# An antibody Fv against a PrtN family protein

The binder covered two neighbouring surfaces of its target, a pyocin activator PrtN family protein from Pseudomonadaceae: an acidic helix face, and a loop and strand with exposed backbone and hydrophobic side chains. All structures and binding outcomes here came from computational prediction, and none was measured experimentally.

Target sequence: MNTLFLLMAQYHGQTIVSLSRVCADYFTHLTPANLRTKVSSGEIDLLIVSMELNEKTARGVHLSDLADYIDRQLSPAI

Starting Fv: VH: QVQLQQSGAELMNPGASVKISCKSTGYSITDTRMEWVKQRPGHGLEWMGEIYPRYGYTNHNEKFKGKAIFTADASSNTAYMELSSLTSEDSAVYYCARQDRRIRVLFAYWGQGTLVTVSA VL: DVLMTQTPLSLPVSLGDQASISCRSSQTLLDDGVTARLEWYLQKPGQSPKLLIYKLSNRFSGVPDRVSGSGSGTDFTLKISRVEAEDLGVYYCFQAYNYPFTFGGGTKLEIK

Predicted starting complex, target first:
Amino acid sequence: MNTLFLLMAQYHGQTIVSLSRVCADYFTHLTPANLRTKVSSGEIDLLIVSMELNEKTARGVHLSDLADYIDRQLSPAI
Amino acid sequence: QVQLQQSGAELMNPGASVKISCKSTGYSITDTRMEWVKQRPGHGLEWMGEIYPRYGYTNHNEKFKGKAIFTADASSNTAYMELSSLTSEDSAVYYCARQDRRIRVLFAYWGQGTLVTVSA
Amino acid sequence: DVLMTQTPLSLPVSLGDQASISCRSSQTLLDDGVTARLEWYLQKPGQSPKLLIYKLSNRFSGVPDRVSGSGSGTDFTLKISRVEAEDLGVYYCFQAYNYPFTFGGGTKLEIK
């Protein structure tokens, strides 16, 4: 199962998806602001990048990083 | 210890192609992204792009689309970069580098570099 | 592309001096709850680059505490409080916030 391909299907072939949308879909217990804080502290191991040049509110997640995060949450701890 | 061992120096004719290898030991190449960096003699560093072998994902600096192809072979734990249609502008040292996920750094561990020289 | 401008291009010092290297981005790289990917690397002669500083100010493993990073917005600084021979080489800043990710042009730290 390739999680990245499933995510690309979910997000209609986009490779970078807005932080607010990722939060709504995969972090339903958090606000986007809470998610950003937890990512900054390292509590949530997720990479956030700028989606637009010179637009700091245009934050997004590359779907390969989201796929990696999801797969790591489902892996047994060793 | 994570180690990245690159293939040796290459002397190439213009118009040819070259394939540089980057063998990982101490870590599986499927567990992180592998980055490629170009350094021309006397010039700075340029991020060329990356491969994430687990997902078959590649991402290029637009400048290097059509110049570089990134591949990986999980069974040999080796990443590759192929450069095509070589010109003197491609004469450089090329590095592979690996992320450290805990600190989210792209270039935590570096290969030793591979010098490619394209004759005039 | 985000342009990363380093000054000076060459920084001659005596051993024991304090050194300060500037990196300026053409666009703001604010750490606004996002992991800021402003990093510093040292390349010693004949070697590959080595990570010194990540996330603006955090030292990588094995980096001495005389090396520090700071900055905000578009202005970033690497300081070495007391230069030793092992600090000589070329320093690069790097941003991993906007695609394509880009390096500064380098600053050569060398003995007078």

Binder residues are marked HC (heavy chain) or LC (light chain) and numbered sequentially along each chain; unmarked residues belong to the target. Each mutant was made from, and compared with, the best design so far, called the template.

## The heavy-chain loops and the strand edge

HC Q99Y changed a CDR-H3 glutamine that had no lasting contact with the target. Predicted affinity increased, and the mutant became the template. The tyrosine only grazed L47, but HC R104 and LC K55 gained hydrogen bonds to the S40 backbone, so the ring may have helped by settling its neighbours.

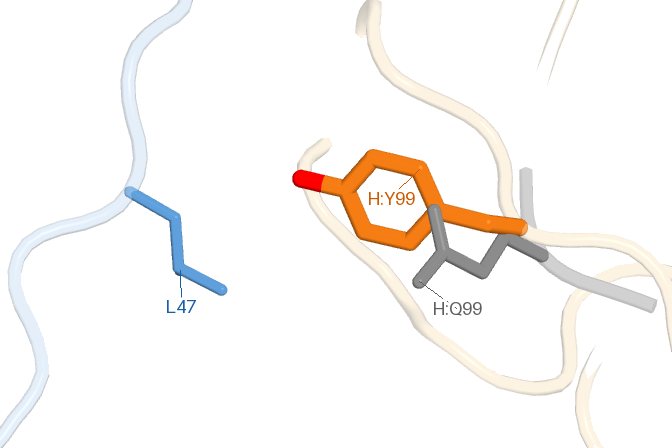
HC Q99Y near L47, with the old side chain in gray, the new one in orange and target residues in blue. Here and below, any dashes link polar atoms that lie close in one sampled model; the text follows the consensus of the predictions, so the two can differ.

HC Y57L replaced a CDR-H2 tyrosine lying against L4 and H62. Predicted affinity held steady, and the template was retained. The pose shifted, bringing the leucine to T15, while HC R33 traded its D65 salt bridge for hydrogen bonds to H62 and S64, perhaps balancing the losses.

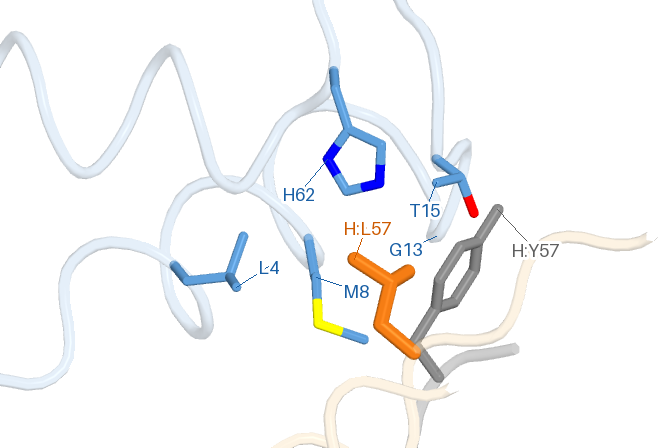
HC Y57L with L4, T15 and H62, the old binder superposed on the new pose.

LC Y97F removed the hydroxyl from a CDR-L3 tyrosine that rested on I48, V49 and S50 and paired with the S50 backbone. This decreased predicted affinity. Phenylalanine kept the pairing but exchanged V49 for R59, suggesting that the hydroxyl helped position the ring.

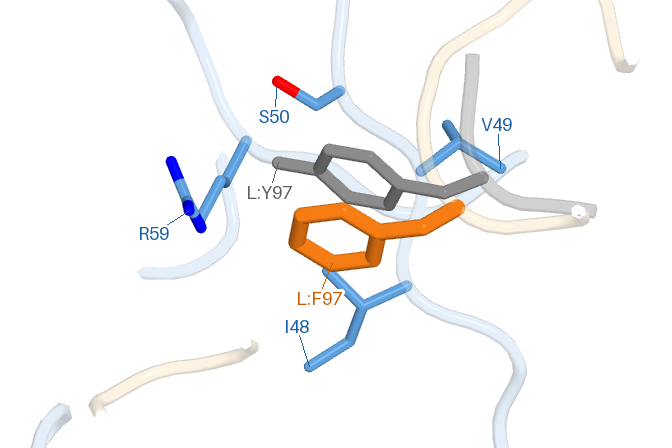
LC Y97F with I48, V49, S50 and R59.

## CDR-H3 and the surface around L47

HC R104F altered an arginine that hydrogen-bonded to the backbone of V39, S40 and L46 and touched D45 and L47. Predicted affinity decreased sharply, and the binder could no longer be placed reliably. A phenyl ring cannot donate hydrogen bonds to backbone carbonyls, which probably made it a poor fit.

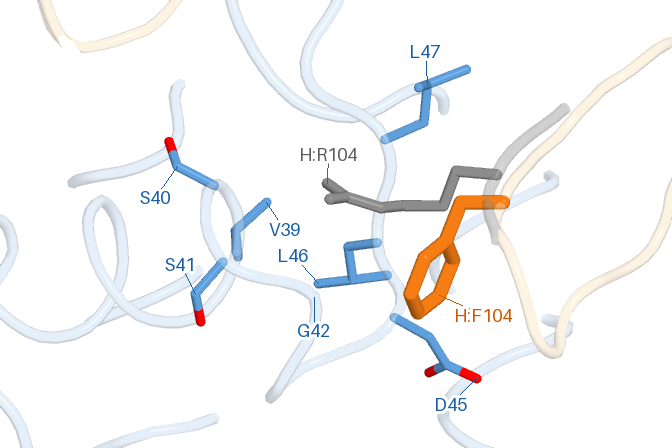
HC R104F superposed on the earlier pose, with V39, S40, D45, L46 and L47.

LC R37V shortened a CDR-L1 side chain that leaned on L47. Predicted affinity increased, making this the new template. Valine made no steady contact, though HC R104 gained contact with L46 and LC Y97 another hydrogen bond to S50. These small shifts did not clearly explain the gain.

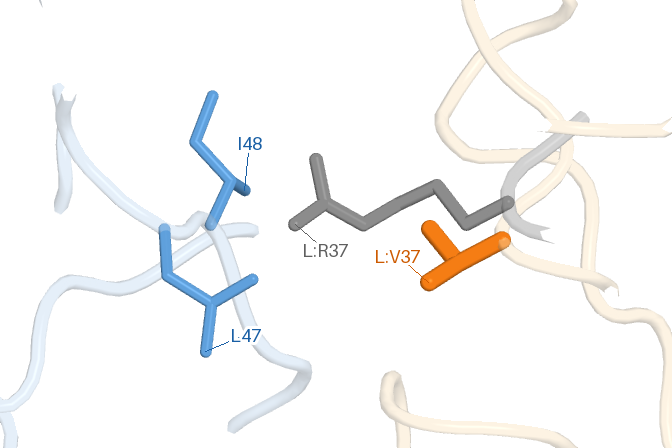
LC R37V beside L47 and I48.

HC L106N changed a CDR-H3 leucine that only brushed L47. A large decrease in predicted affinity followed, with no trustworthy pose. So light a contact hardly accounted for this; the leucine may have supported the loop's shape through hydrophobic packing.

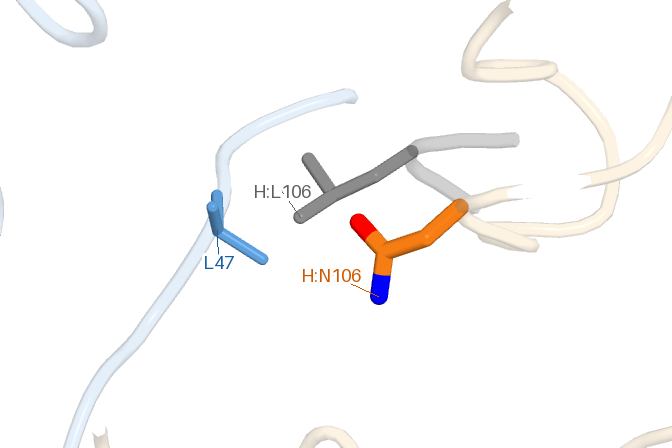
HC L106N near L47.

## The acidic helix and the V39–L46 backbone

HC Y52F + HC Y55F + LC D31E changed three polar contacts. HC Y52 touched S64 and hydrogen-bonded to D65. HC Y55 lay against L4, A67 and D68, with hydrogen bonds to D71 and the A67 and D68 backbone. LC D31 formed a salt bridge with R59.

Predicted affinity was essentially unchanged, and none was adopted. Both rings stayed on the helix without their hydroxyl bonds, while the backbones of HC F55 and LC E31 bonded to N2 and R59, respectively. Ring packing may have mattered more than the hydroxyls, though opposing effects could have cancelled.

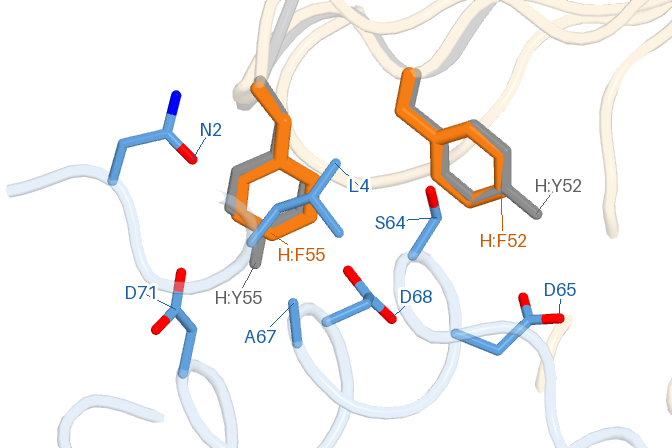
HC Y52F and HC Y55F with L4, S64, D65, A67, D68 and D71.

HC R104Q revisited the arginine, now bonded to the V39 and S40 backbone and touching V39, D45, L46 and L47. Predicted affinity increased, and the glutamine was carried forward. It hydrogen-bonded to the V39 and L46 backbone. Together with the phenylalanine result, this suggested that the site needed a hydrogen-bond donor but no positive charge.

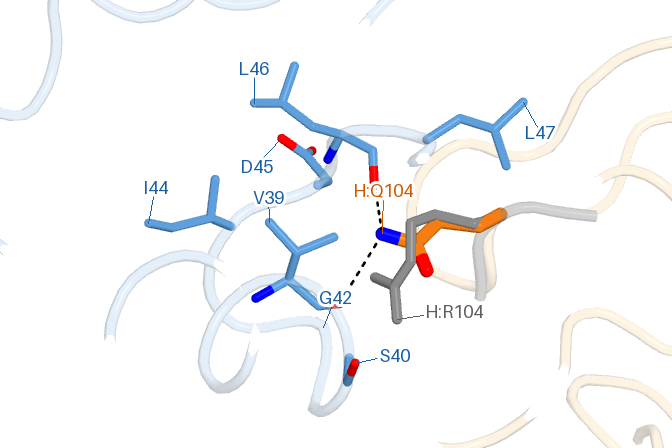
HC R104Q with V39, S40, D45, L46 and L47.

## CDR-L1 and the basic patch

LC T35D put an acid in place of a threonine with no stable target contact. No real change in predicted affinity resulted, so the template stood. The aspartate formed salt bridges with R36 and R59 and a hydrogen bond to S40, but LC D31 lost its R59 bridge. The new bonds may only have repaid that loss and the cost of shedding water.

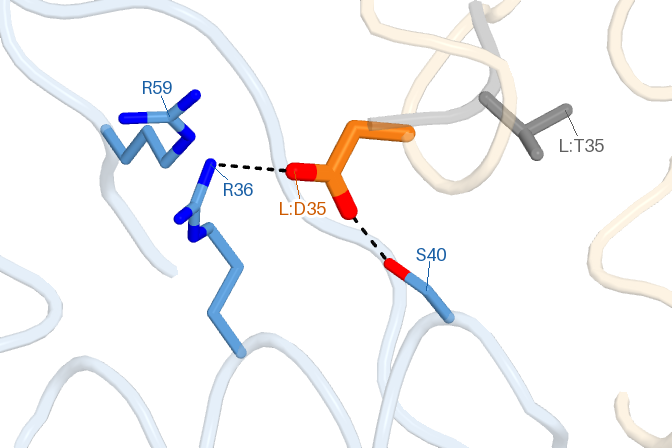
LC T35D with R36, S40 and R59.

LC A36S added a hydroxyl to an alanine that did not engage the target. Predicted affinity stayed level, and the mutation was set aside. Serine also found no partner, and the LC D31 bridge to R59 disappeared at no evident net cost.

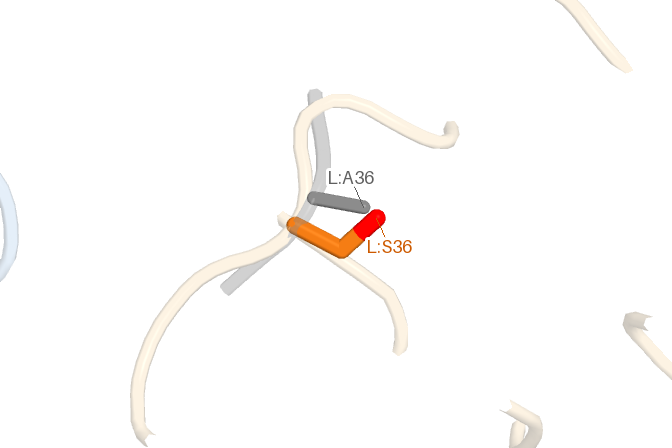
LC A36S, with no target residue close enough to draw.

LC L30D replaced a leucine that likewise lacked a steady contact. Predicted affinity decreased steeply. The aspartate scarcely reached R59, and LC Y97 came away from I48 and V49. The leucine had plausibly braced the light-chain loops, a role that a small charged residue would fill poorly.

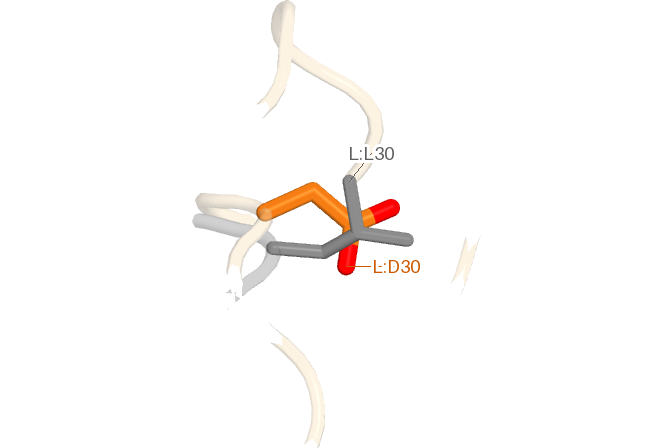
LC L30D, with no target residue within drawing range.

## The rim from D45 to R72

HC R101P changed a CDR-H3 arginine that formed a salt bridge with D68 and touched D45 and the like-charged R72. The decrease in predicted affinity was large, and the pose became uncertain. Proline removed the charge and constrained the backbone, and either could have been responsible.

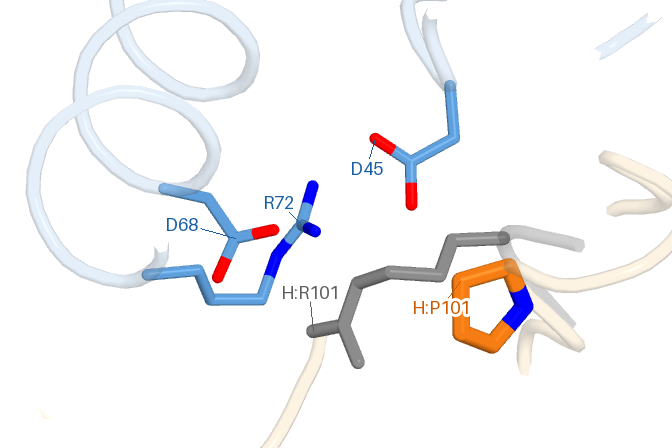
HC R101P superposed on the earlier pose, with D45, D68 and R72.

HC R33L + HC N59T + HC Q104W replaced, in order, a salt-bridge partner of D65, an asparagine skimming H62, and the glutamine bonded to the V39 and L46 backbone. Predicted affinity decreased greatly, leaving no dependable pose. The lost salt bridge and a bulky ring at HC 104 were both plausible causes, but could not be separated.

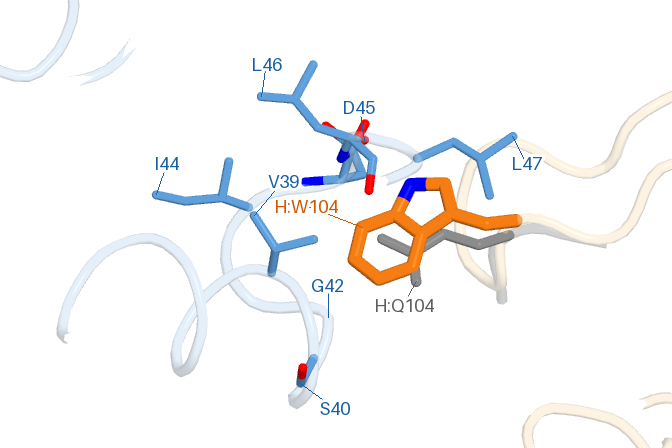
HC Q104W superposed on the earlier pose, with V39, S40, D45, L46 and L47.

HC Y52R + LC T35D + LC V37R changed a tyrosine resting on S64 and two residues without steady contacts, restoring the original arginine at LC 37. Predicted affinity increased, and all three entered the template.

HC R52 hydrogen-bonded to S64 and formed a salt bridge with D65. LC D35 bridged R36 and R59 and bonded to S40, while LC R37 touched L47 and bonded to the I48 backbone. HC Y99 also gained a hydrogen bond to D45. Matching charges on both sides of the site probably helped, but no single mutation could be credited: LC D35 alone had been neutral, and valine had earlier outperformed arginine at LC 37.

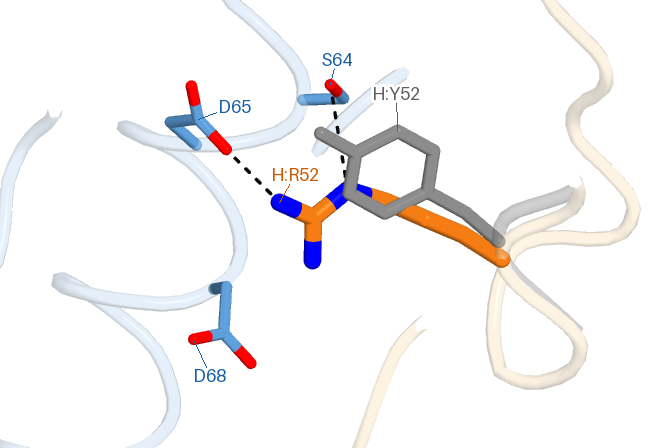
HC Y52R with S64, D65 and D68.

## The contacts at D71, D45 and I48

HC D31S + HC Y55E + HC Y99F altered an aspartate whose backbone bonded to R72, the tyrosine spanning L4 and the acidic helix, and the tyrosine contacting D45 and L47. Predicted affinity decreased. HC S31 only brushed R72, HC E55 sat against the like-charged D71, and HC F99 kept L47 but lost D45. Repulsion and lost hydrogen bonds may both have contributed.

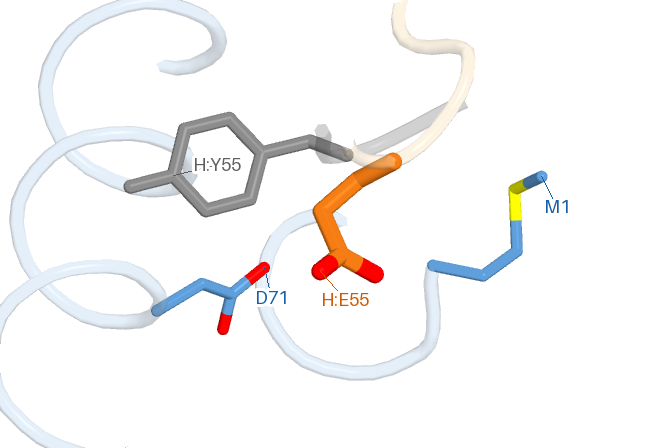
HC Y55E with M1 and D71, the old binder superposed on the new pose.

HC Y99F on its own removed the hydroxyl bonded to D45 from the ring lying against L47. Here too, predicted affinity decreased. Phenylalanine lost the bond and only grazed L47, implying that the hydroxyl anchored the ring in this template.

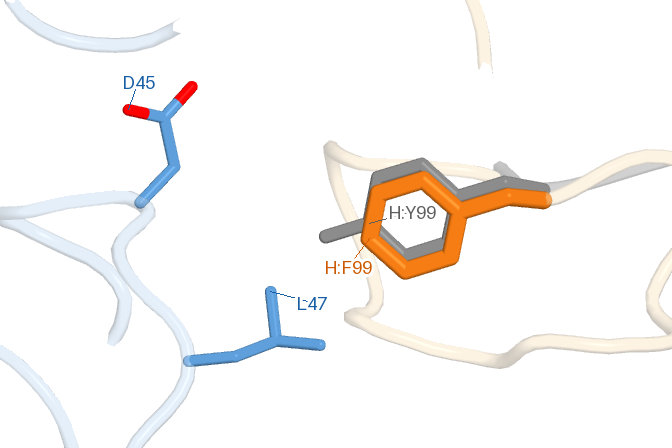
HC Y99F with D45 and L47.

LC R37F replaced the arginine that touched L47 and bonded to the I48 backbone. The result was a decrease in predicted affinity. The ring made only glancing contact with both residues, and the salt bridges from LC D35 to R36 and HC R101 to D68 were lost. Since valine had worked in an earlier template, the ring's bulk or the changed neighbours may have mattered as much as the missing bond.

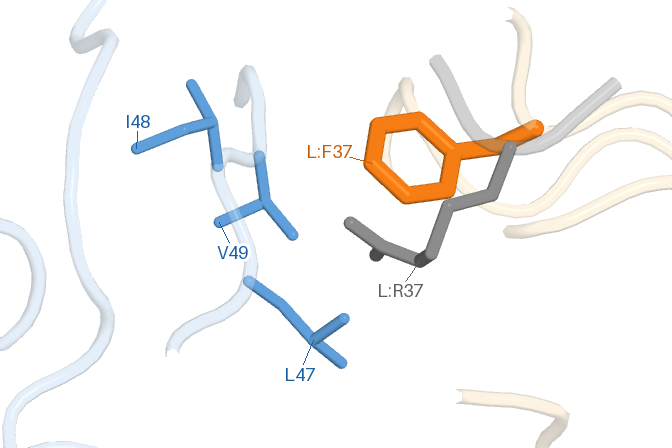
LC R37F with L47, I48 and V49.

HC Y55W + HC Q104E + LC Y99F changed the tyrosine on L4 and the acidic helix, the glutamine bonded to the L46 backbone, and a CDR-L3 tyrosine covering I16, V49 and H62. Predicted affinity decreased by a wide margin. HC W55 moved to D68, D71 and S75 without the tyrosine's hydrogen bonds, HC E104 touched L47 but lost the backbone bond, and LC F99 lost I16. Glutamate's inability to donate that bond was one likely factor among several.

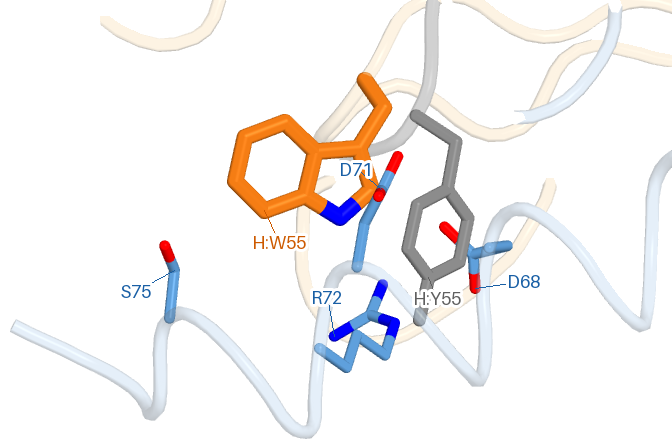
HC Y55W with D68, D71, R72 and S75, the old binder superposed on the new pose.

## The complete interface

The best design came from HC Y52R + LC T35D + LC V37R. It differed from the start by HC Y52R + HC Q99Y + HC R104Q + LC T35D, with far higher predicted affinity and a confidently modelled interface.

Final Fv: VH: QVQLQQSGAELMNPGASVKISCKSTGYSITDTRMEWVKQRPGHGLEWMGEIRPRYGYTNHNEKFKGKAIFTADASSNTAYMELSSLTSEDSAVYYCARYDRRIQVLFAYWGQGTLVTVSA VL: DVLMTQTPLSLPVSLGDQASISCRSSQTLLDDGVDARLEWYLQKPGQSPKLLIYKLSNRFSGVPDRVSGSGSGTDFTLKISRVEAEDLGVYYCFQAYNYPFTFGGGTKLEIK

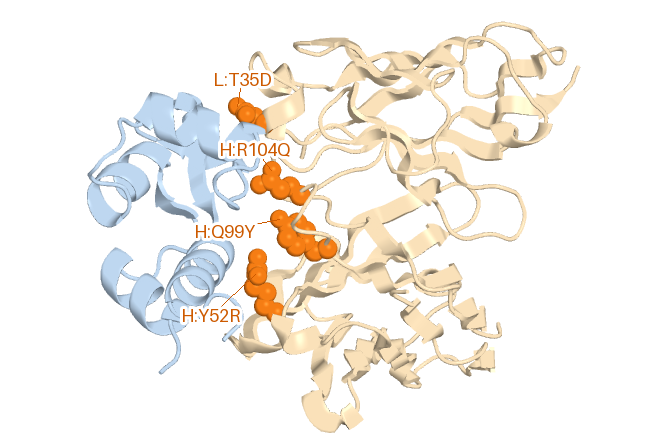
The final complex, with the target in pale blue, the binder in pale orange and side chains that differ from the start as orange spheres.

Along the acidic helix, the predictions favored arginines at HC 33, HC 52 and HC 101 facing D65 and D68, with a tyrosine-sized ring at HC 55. Around D45–S50, they favored glutamine at HC 104 as a donor to the backbone, and tyrosine over phenylalanine at HC 99 and LC 97. LC D35 facing R36 and R59, and LC R37 at the strand edge, were favored as part of a combination with HC R52.

The predictions argued against phenylalanine at HC 104 or LC 37, proline at HC 101 and, less certainly, an acid at HC 55 or HC 104. They also favored keeping leucine at HC 106 and LC 30, where polar replacements were costly despite little direct contact with the target.